How does a small protein grip a surface where greasy side chains lie right beside negative charges? That was the problem posed by our target, a PIN domain-containing protein, whose largely helical site mixed aromatic and aliphatic residues with acidic ones.

The target sequence: MVLVDSSVWIEYFKGNEKAKILETLIDLNAVYINDLILAELIPSIRHKKEKELDELISSISRAPMGVNWQSIINMQTLNLKNGINKVGIVDLIIIQNAIDNDLELFSLDKHFELMSGLHKVKLFRTK

The starting design, a 63-residue minibinder with three helices: SNLDPYQELVVLLLVRLAWQMEAQGKTEAQIRAHMKTRFGLTRREIDRLYASKARRDRAKGRQ

Every structure and binding outcome here was predicted by computer, and none was measured at the bench. Mutations always refer to the binder, and each round began from the best design so far.

## Round 1: Pro5Asp/Leu13Phe

After Pro5Asp/Leu13Phe, the binder was predicted to hold the target far more loosely than the starting design did. In helix 1, Pro5 had rested against the target's Tyr12 and Phe13, and Leu13 against its Ile26, Leu56 and Ile60. The variant could not be placed reliably, so we can only suspect a charge beside aromatic rings, an oversized side chain, or both.

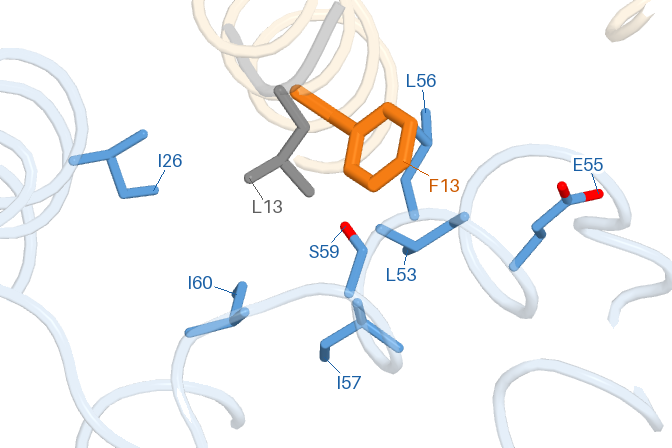
Leu13Phe laid onto the earlier pose, with the old side chain gray, the new one orange, and target residues including Ile26, Leu56 and Ile60 blue. Throughout, dashed lines are the polar contacts of just the one model drawn; the text goes by what most predictions agree on, which may be fewer bonds.

## Round 2: Tyr6Met

The Tyr6Met variant seemed, in the model, to bind about as strongly as the starting design. Methionine met the same target residues from helix 1, Phe13, Lys48, Glu50 and Leu53, suggesting that a flexible nonpolar chain could stand in for the ring. Tyrosine stayed.

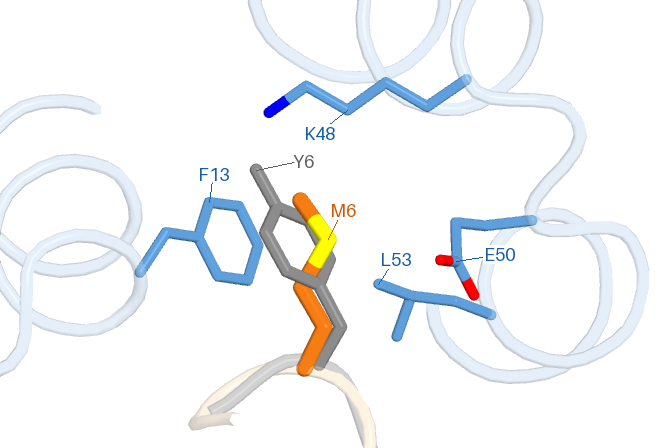
Tyr6Met beside target Phe13, Lys48, Glu50 and Leu53.

## Round 3: Val10Thr

For Val10Thr, the computed verdict was stabilizing for binding. Valine in helix 1 had pressed against the target's Glu52 and Leu53; threonine only brushed them, along with Glu50 and Leu56, while binder Leu12 gained contact with target Ile26. A hydroxyl perhaps suited those acidic neighbors better than a methyl did. The mutation was carried forward.

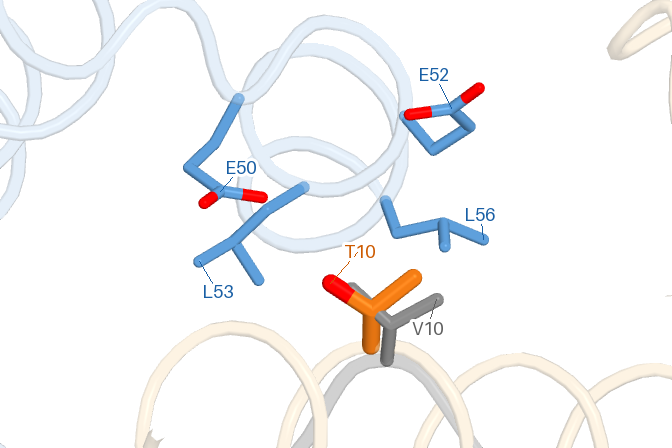
Val10Thr beside target Glu50, Glu52, Leu53 and Leu56.

## Round 4: Leu12Val/Arg38His

With Leu12Val/Arg38His in place, the target was predicted to be engaged better than by the best design so far. The smaller valine still reached the target's Glu23 and Ile26. In helix 2, histidine traded arginine's salt bridge to target Glu55 for a hydrogen bond and packing, while binder Arg16 lost its hydrogen bond to target Asn29. Neither mutation could take the credit alone, and both were kept.

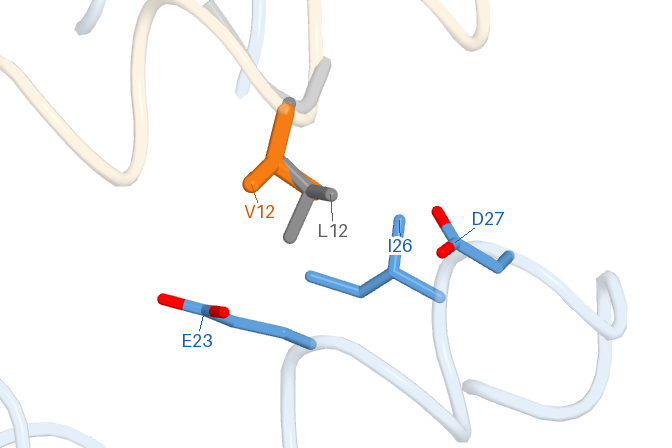
Leu12Val beside target Glu23, Ile26 and Asp27.

## Round 5: Thr10Met/Phe39His

Thr10Met/Phe39His seemed to hurt predicted binding badly. Phe39 in helix 2 had lain across the target's Glu52, Glu55 and Leu56. Histidine kept only Glu52, adding a hydrogen bond there, and the new methionine leaned on the same residue. Binder His38 also stopped packing against target Glu55. Lost nonpolar coverage was a plausible cause, though methionine may have contributed.

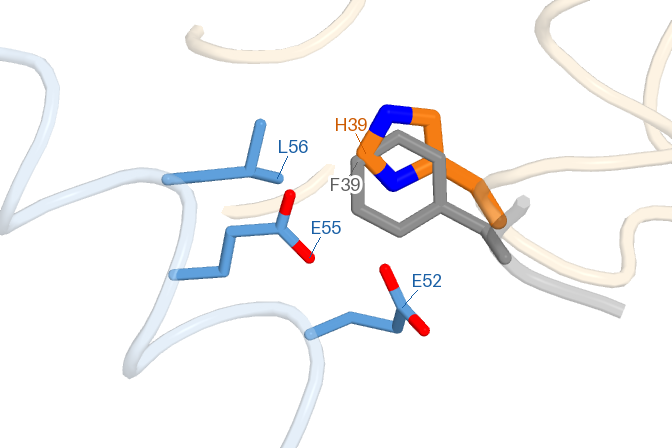
Phe39His beside target Glu52, Glu55 and Leu56.

## Round 6: Glu45Gln

After Glu45Gln, the modelled grip was about as tight as that of the best design so far. This helix 3 position made no lasting contact with the target, charged or neutral, which probably explained the indifference. Glutamate remained.

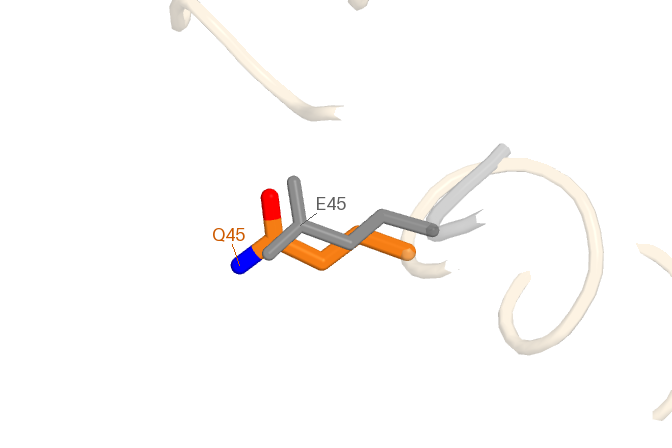
Glu45Gln, with no target residue near enough to draw.

## Round 7: Leu13Ile/Trp19Asn

The Leu13Ile/Trp19Asn variant was predicted to bind less strongly than the best design so far. Isoleucine retained the target's Ile26, Leu56 and Ile60 but lost Ile57. Further along helix 1, asparagine only grazed target Asp27, where tryptophan had packed. The salt bridge to that aspartate also passed from binder Arg56 to Lys60. Either mutation could have loosened the fit.

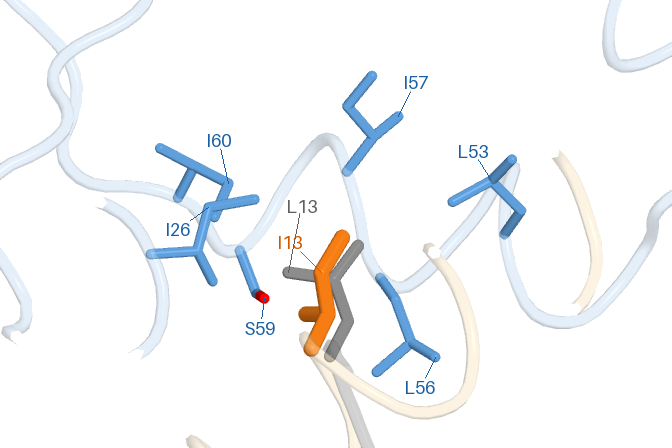
Leu13Ile beside target Ile26, Leu56, Ile57 and Ile60.

## Round 8: Tyr6Leu/Arg16Asp

The computed verdict on Tyr6Leu/Arg16Asp was strongly destabilizing for binding. Tyr6 had sat among the target's Phe13, Lys48, Glu50 and Leu53, and Arg16 against its Ile26. No trustworthy arrangement of the complex emerged. Adding negative charge to helix 1, opposite an acidic surface, was one suspect, but its effect was never isolated.

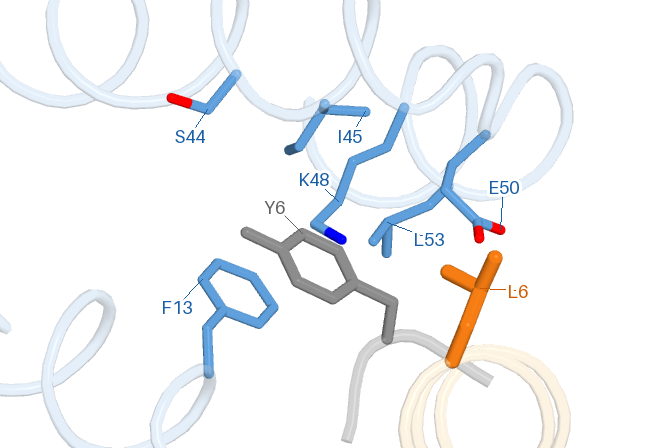
Tyr6Leu laid onto the earlier pose, near target Phe13, Lys48, Glu50 and Leu53.

## Round 9: Arg56Tyr

With Arg56Tyr in place, predicted engagement was far worse than for the best design so far. Arginine had reached from helix 3 to form a salt bridge with target Asp27, which tyrosine hardly touched. Binder Arg16 regained its hydrogen bond to target Asn29, apparently too little to replace the charge pair.

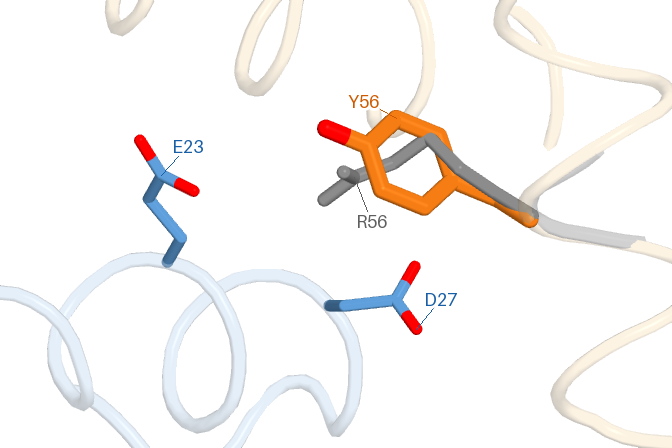
Arg56Tyr beside target Glu23 and Asp27.

## Round 10: Pro5Trp/Lys60His

Pro5Trp/Lys60His seemed to do next to nothing for predicted binding. Tryptophan kept the target's Tyr12 and Phe13 and added Gly15. In helix 3, histidine packed against and hydrogen-bonded to target Asp27, whose backbone lysine had held. But binder Glu8 lost its salt bridge to target Lys20, so gains and losses may have cancelled. Neither mutation was kept.

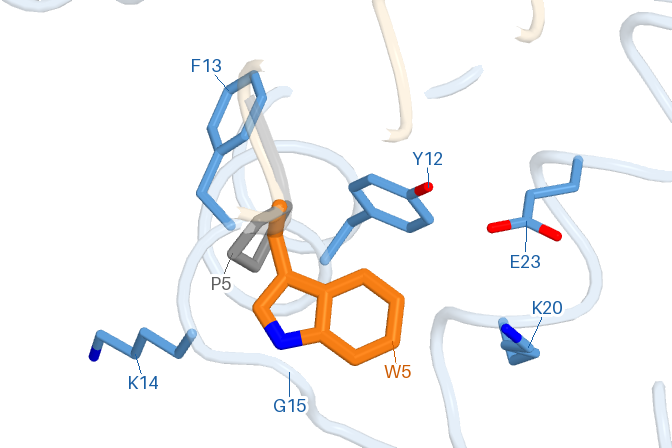
Pro5Trp beside target Tyr12, Phe13, Gly15 and Lys20.

## Round 11: Asp4Thr/Lys60Leu

After Asp4Thr/Lys60Leu, the binder was expected to hold on more tightly than the best design so far. Asp4, in the loop before helix 1, had sat near target Glu50, so neutral threonine presumably eased a repulsion. Leucine packed against target Asp27 in place of lysine's hydrogen bond to its backbone. Binder Arg56 added packing there and a salt bridge to target Glu23, and binder Arg16 hydrogen-bonded to target Ser59. Both mutations went forward, their separate shares unknown.

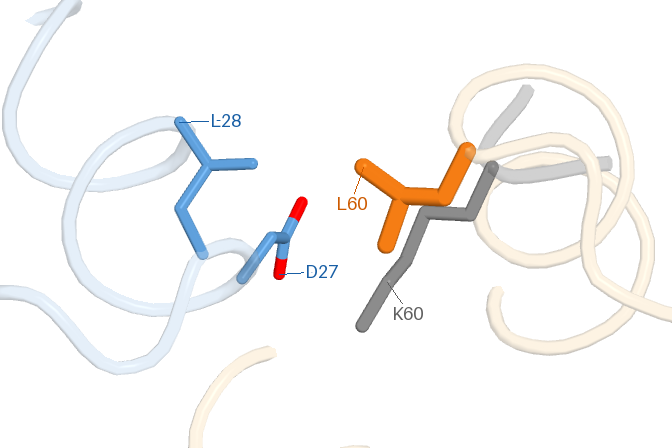
Lys60Leu beside target Asp27 and Leu28.

## Round 12: Arg56Tyr

On this new background, the Arg56Tyr variant seemed, by prediction, to bind far less strongly. Tyrosine did lie against target Asp27 this time, but arginine's salt bridges to the target's Glu23 and Asp27 were gone. Packing apparently could not substitute for charge.

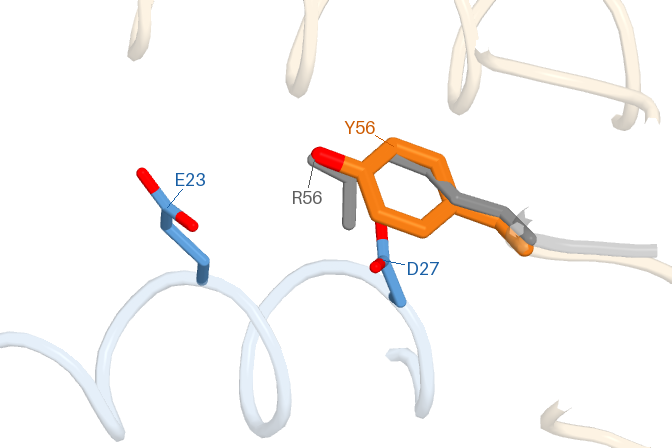
Arg56Tyr with the target's Glu23 and Asp27.

## Round 13: His38Arg/Arg56Tyr

For His38Arg/Arg56Tyr, the prediction was a large destabilization of binding relative to the best design so far. Arg38 restored its salt bridge to target Glu55, while Tyr56 again forfeited those to the target's Glu23 and Asp27. A positive charge on helix 2 evidently could not rescue its removal from helix 3.

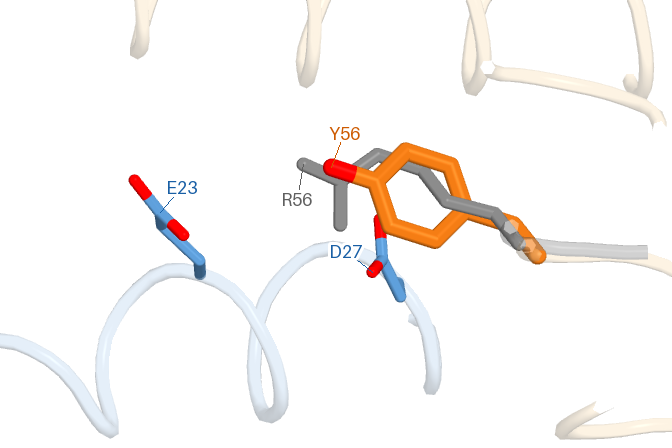
Arg56Tyr near target Glu23 and Asp27.

## Round 14: Gln7His/Val12Tyr

With Gln7His/Val12Tyr in helix 1, the modelled binder engaged the target far worse than the best design so far. Histidine lost glutamine's glancing contact with target Glu50. Tyrosine kept target Glu23 but left Ile26 for Asp27, and the binder's Arg16 and Arg56 lost their links to target Ser59 and Glu23, respectively. The bulky ring may have disturbed its neighbors, although it was not tested alone.

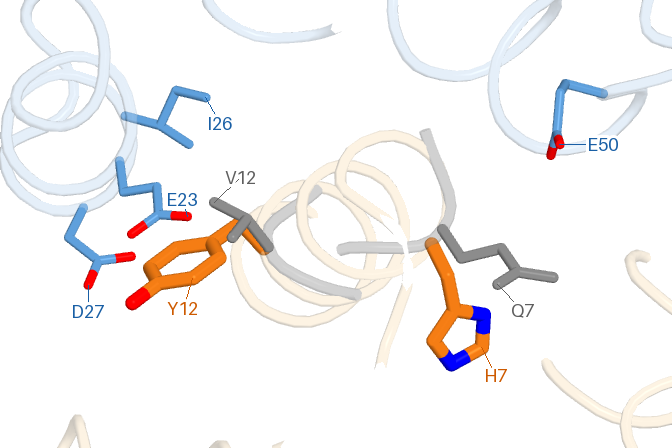
Val12Tyr and Gln7His with target Glu23, Ile26, Asp27 and Glu50.

## Round 15: Leu9Pro/Phe39Ile

Leu9Pro/Phe39Ile seemed to do great harm to computed binding. Leu9 had nestled among the target's Trp9, Tyr12, Phe13 and Leu53; proline kept only Tyr12, and Ile39 fell short of target Leu56. The binder shifted, gaining contacts through Leu13 and Arg16 but pulling Pro5 and Tyr6 off target Phe13. Proline lacks the backbone hydrogen that a helix relies on and may have distorted helix 1, though isoleucine could share the blame.

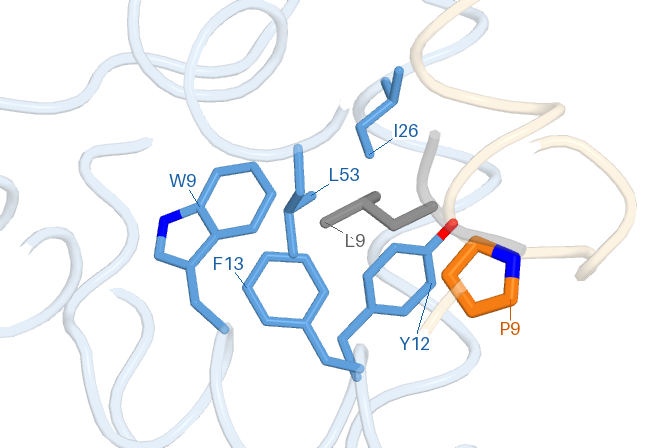
Leu9Pro beside target Trp9, Tyr12, Phe13 and Leu53.

## Round 16: Met35Leu

After Met35Leu, the predicted hold was about as tight as that of the best design so far. Neither side chain made steady contact from helix 2, and a new hydrogen bond between binder Leu9's backbone and target Tyr12 brought no evident benefit. Methionine stayed.

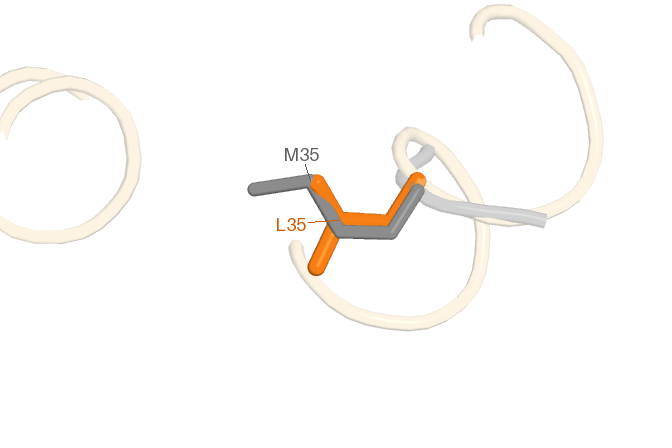
Met35Leu, with no target residue near enough to draw.

## Round 17: Leu17Ser

The Leu17Ser variant seemed, in the model, to bind about as strongly as the best design so far. Both side chains merely skimmed target Leu56 from helix 1, so there was probably little to lose. Leucine was retained.

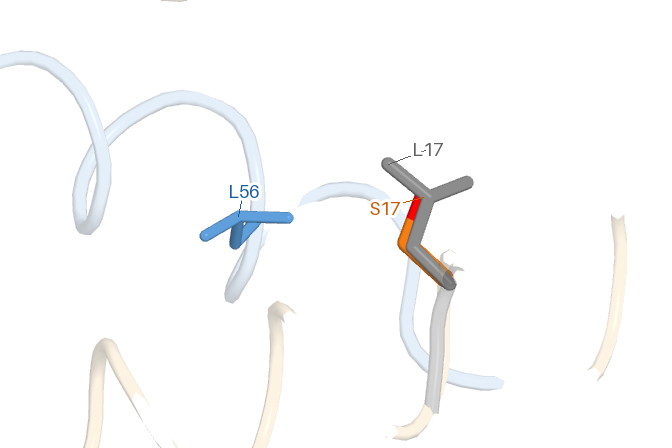
Leu17Ser beside target Leu56.

## What this target asked of a binder

The best design overall came from round 11 and carried Asp4Thr/Val10Thr/Leu12Val/Arg38His/Lys60Leu. It was predicted to bind far better than the start, with a confidently modelled interface.

Its sequence: SNLTPYQELTVVLLVRLAWQMEAQGKTEAQIRAHMKTHFGLTRREIDRLYASKARRDRALGRQ

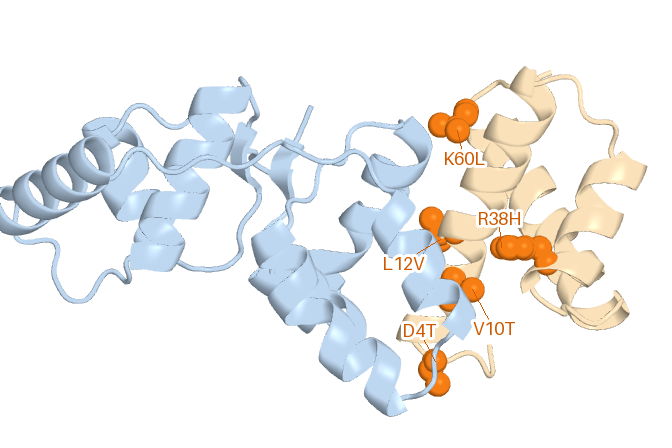
The whole final complex, with the target pale blue, the binder pale orange, and side chains that differ from the start as orange spheres.

So what should we take away? The predictions favored a nonpolar center: binder Pro5, Tyr6 and Leu9 against the target's aromatic patch, Leu13 against its Ile26, Leu56 and Ile60, and Leu14 and Phe39 over its Leu56. Binder position 6 accepted methionine, while positions 17, 35 and 45 tolerated the mutations tried.

Around that center, they favored side chains suited to the target's acids, most clearly binder Arg56 facing target Glu23 and Asp27. Threonine beat valine at binder position 10. Neutral Thr4 with Leu60, and compact Val12 with hydrogen-bonding His38, were supported only as pairs.

The predictions argued firmly against trading binder Arg56 for tyrosine. More tentatively, because these came in paired mutations, they discouraged acids at binder positions 5 and 16, proline at 9, large rings at 12 and 13, and giving up the broad aromatic surfaces of Trp19 and Phe39.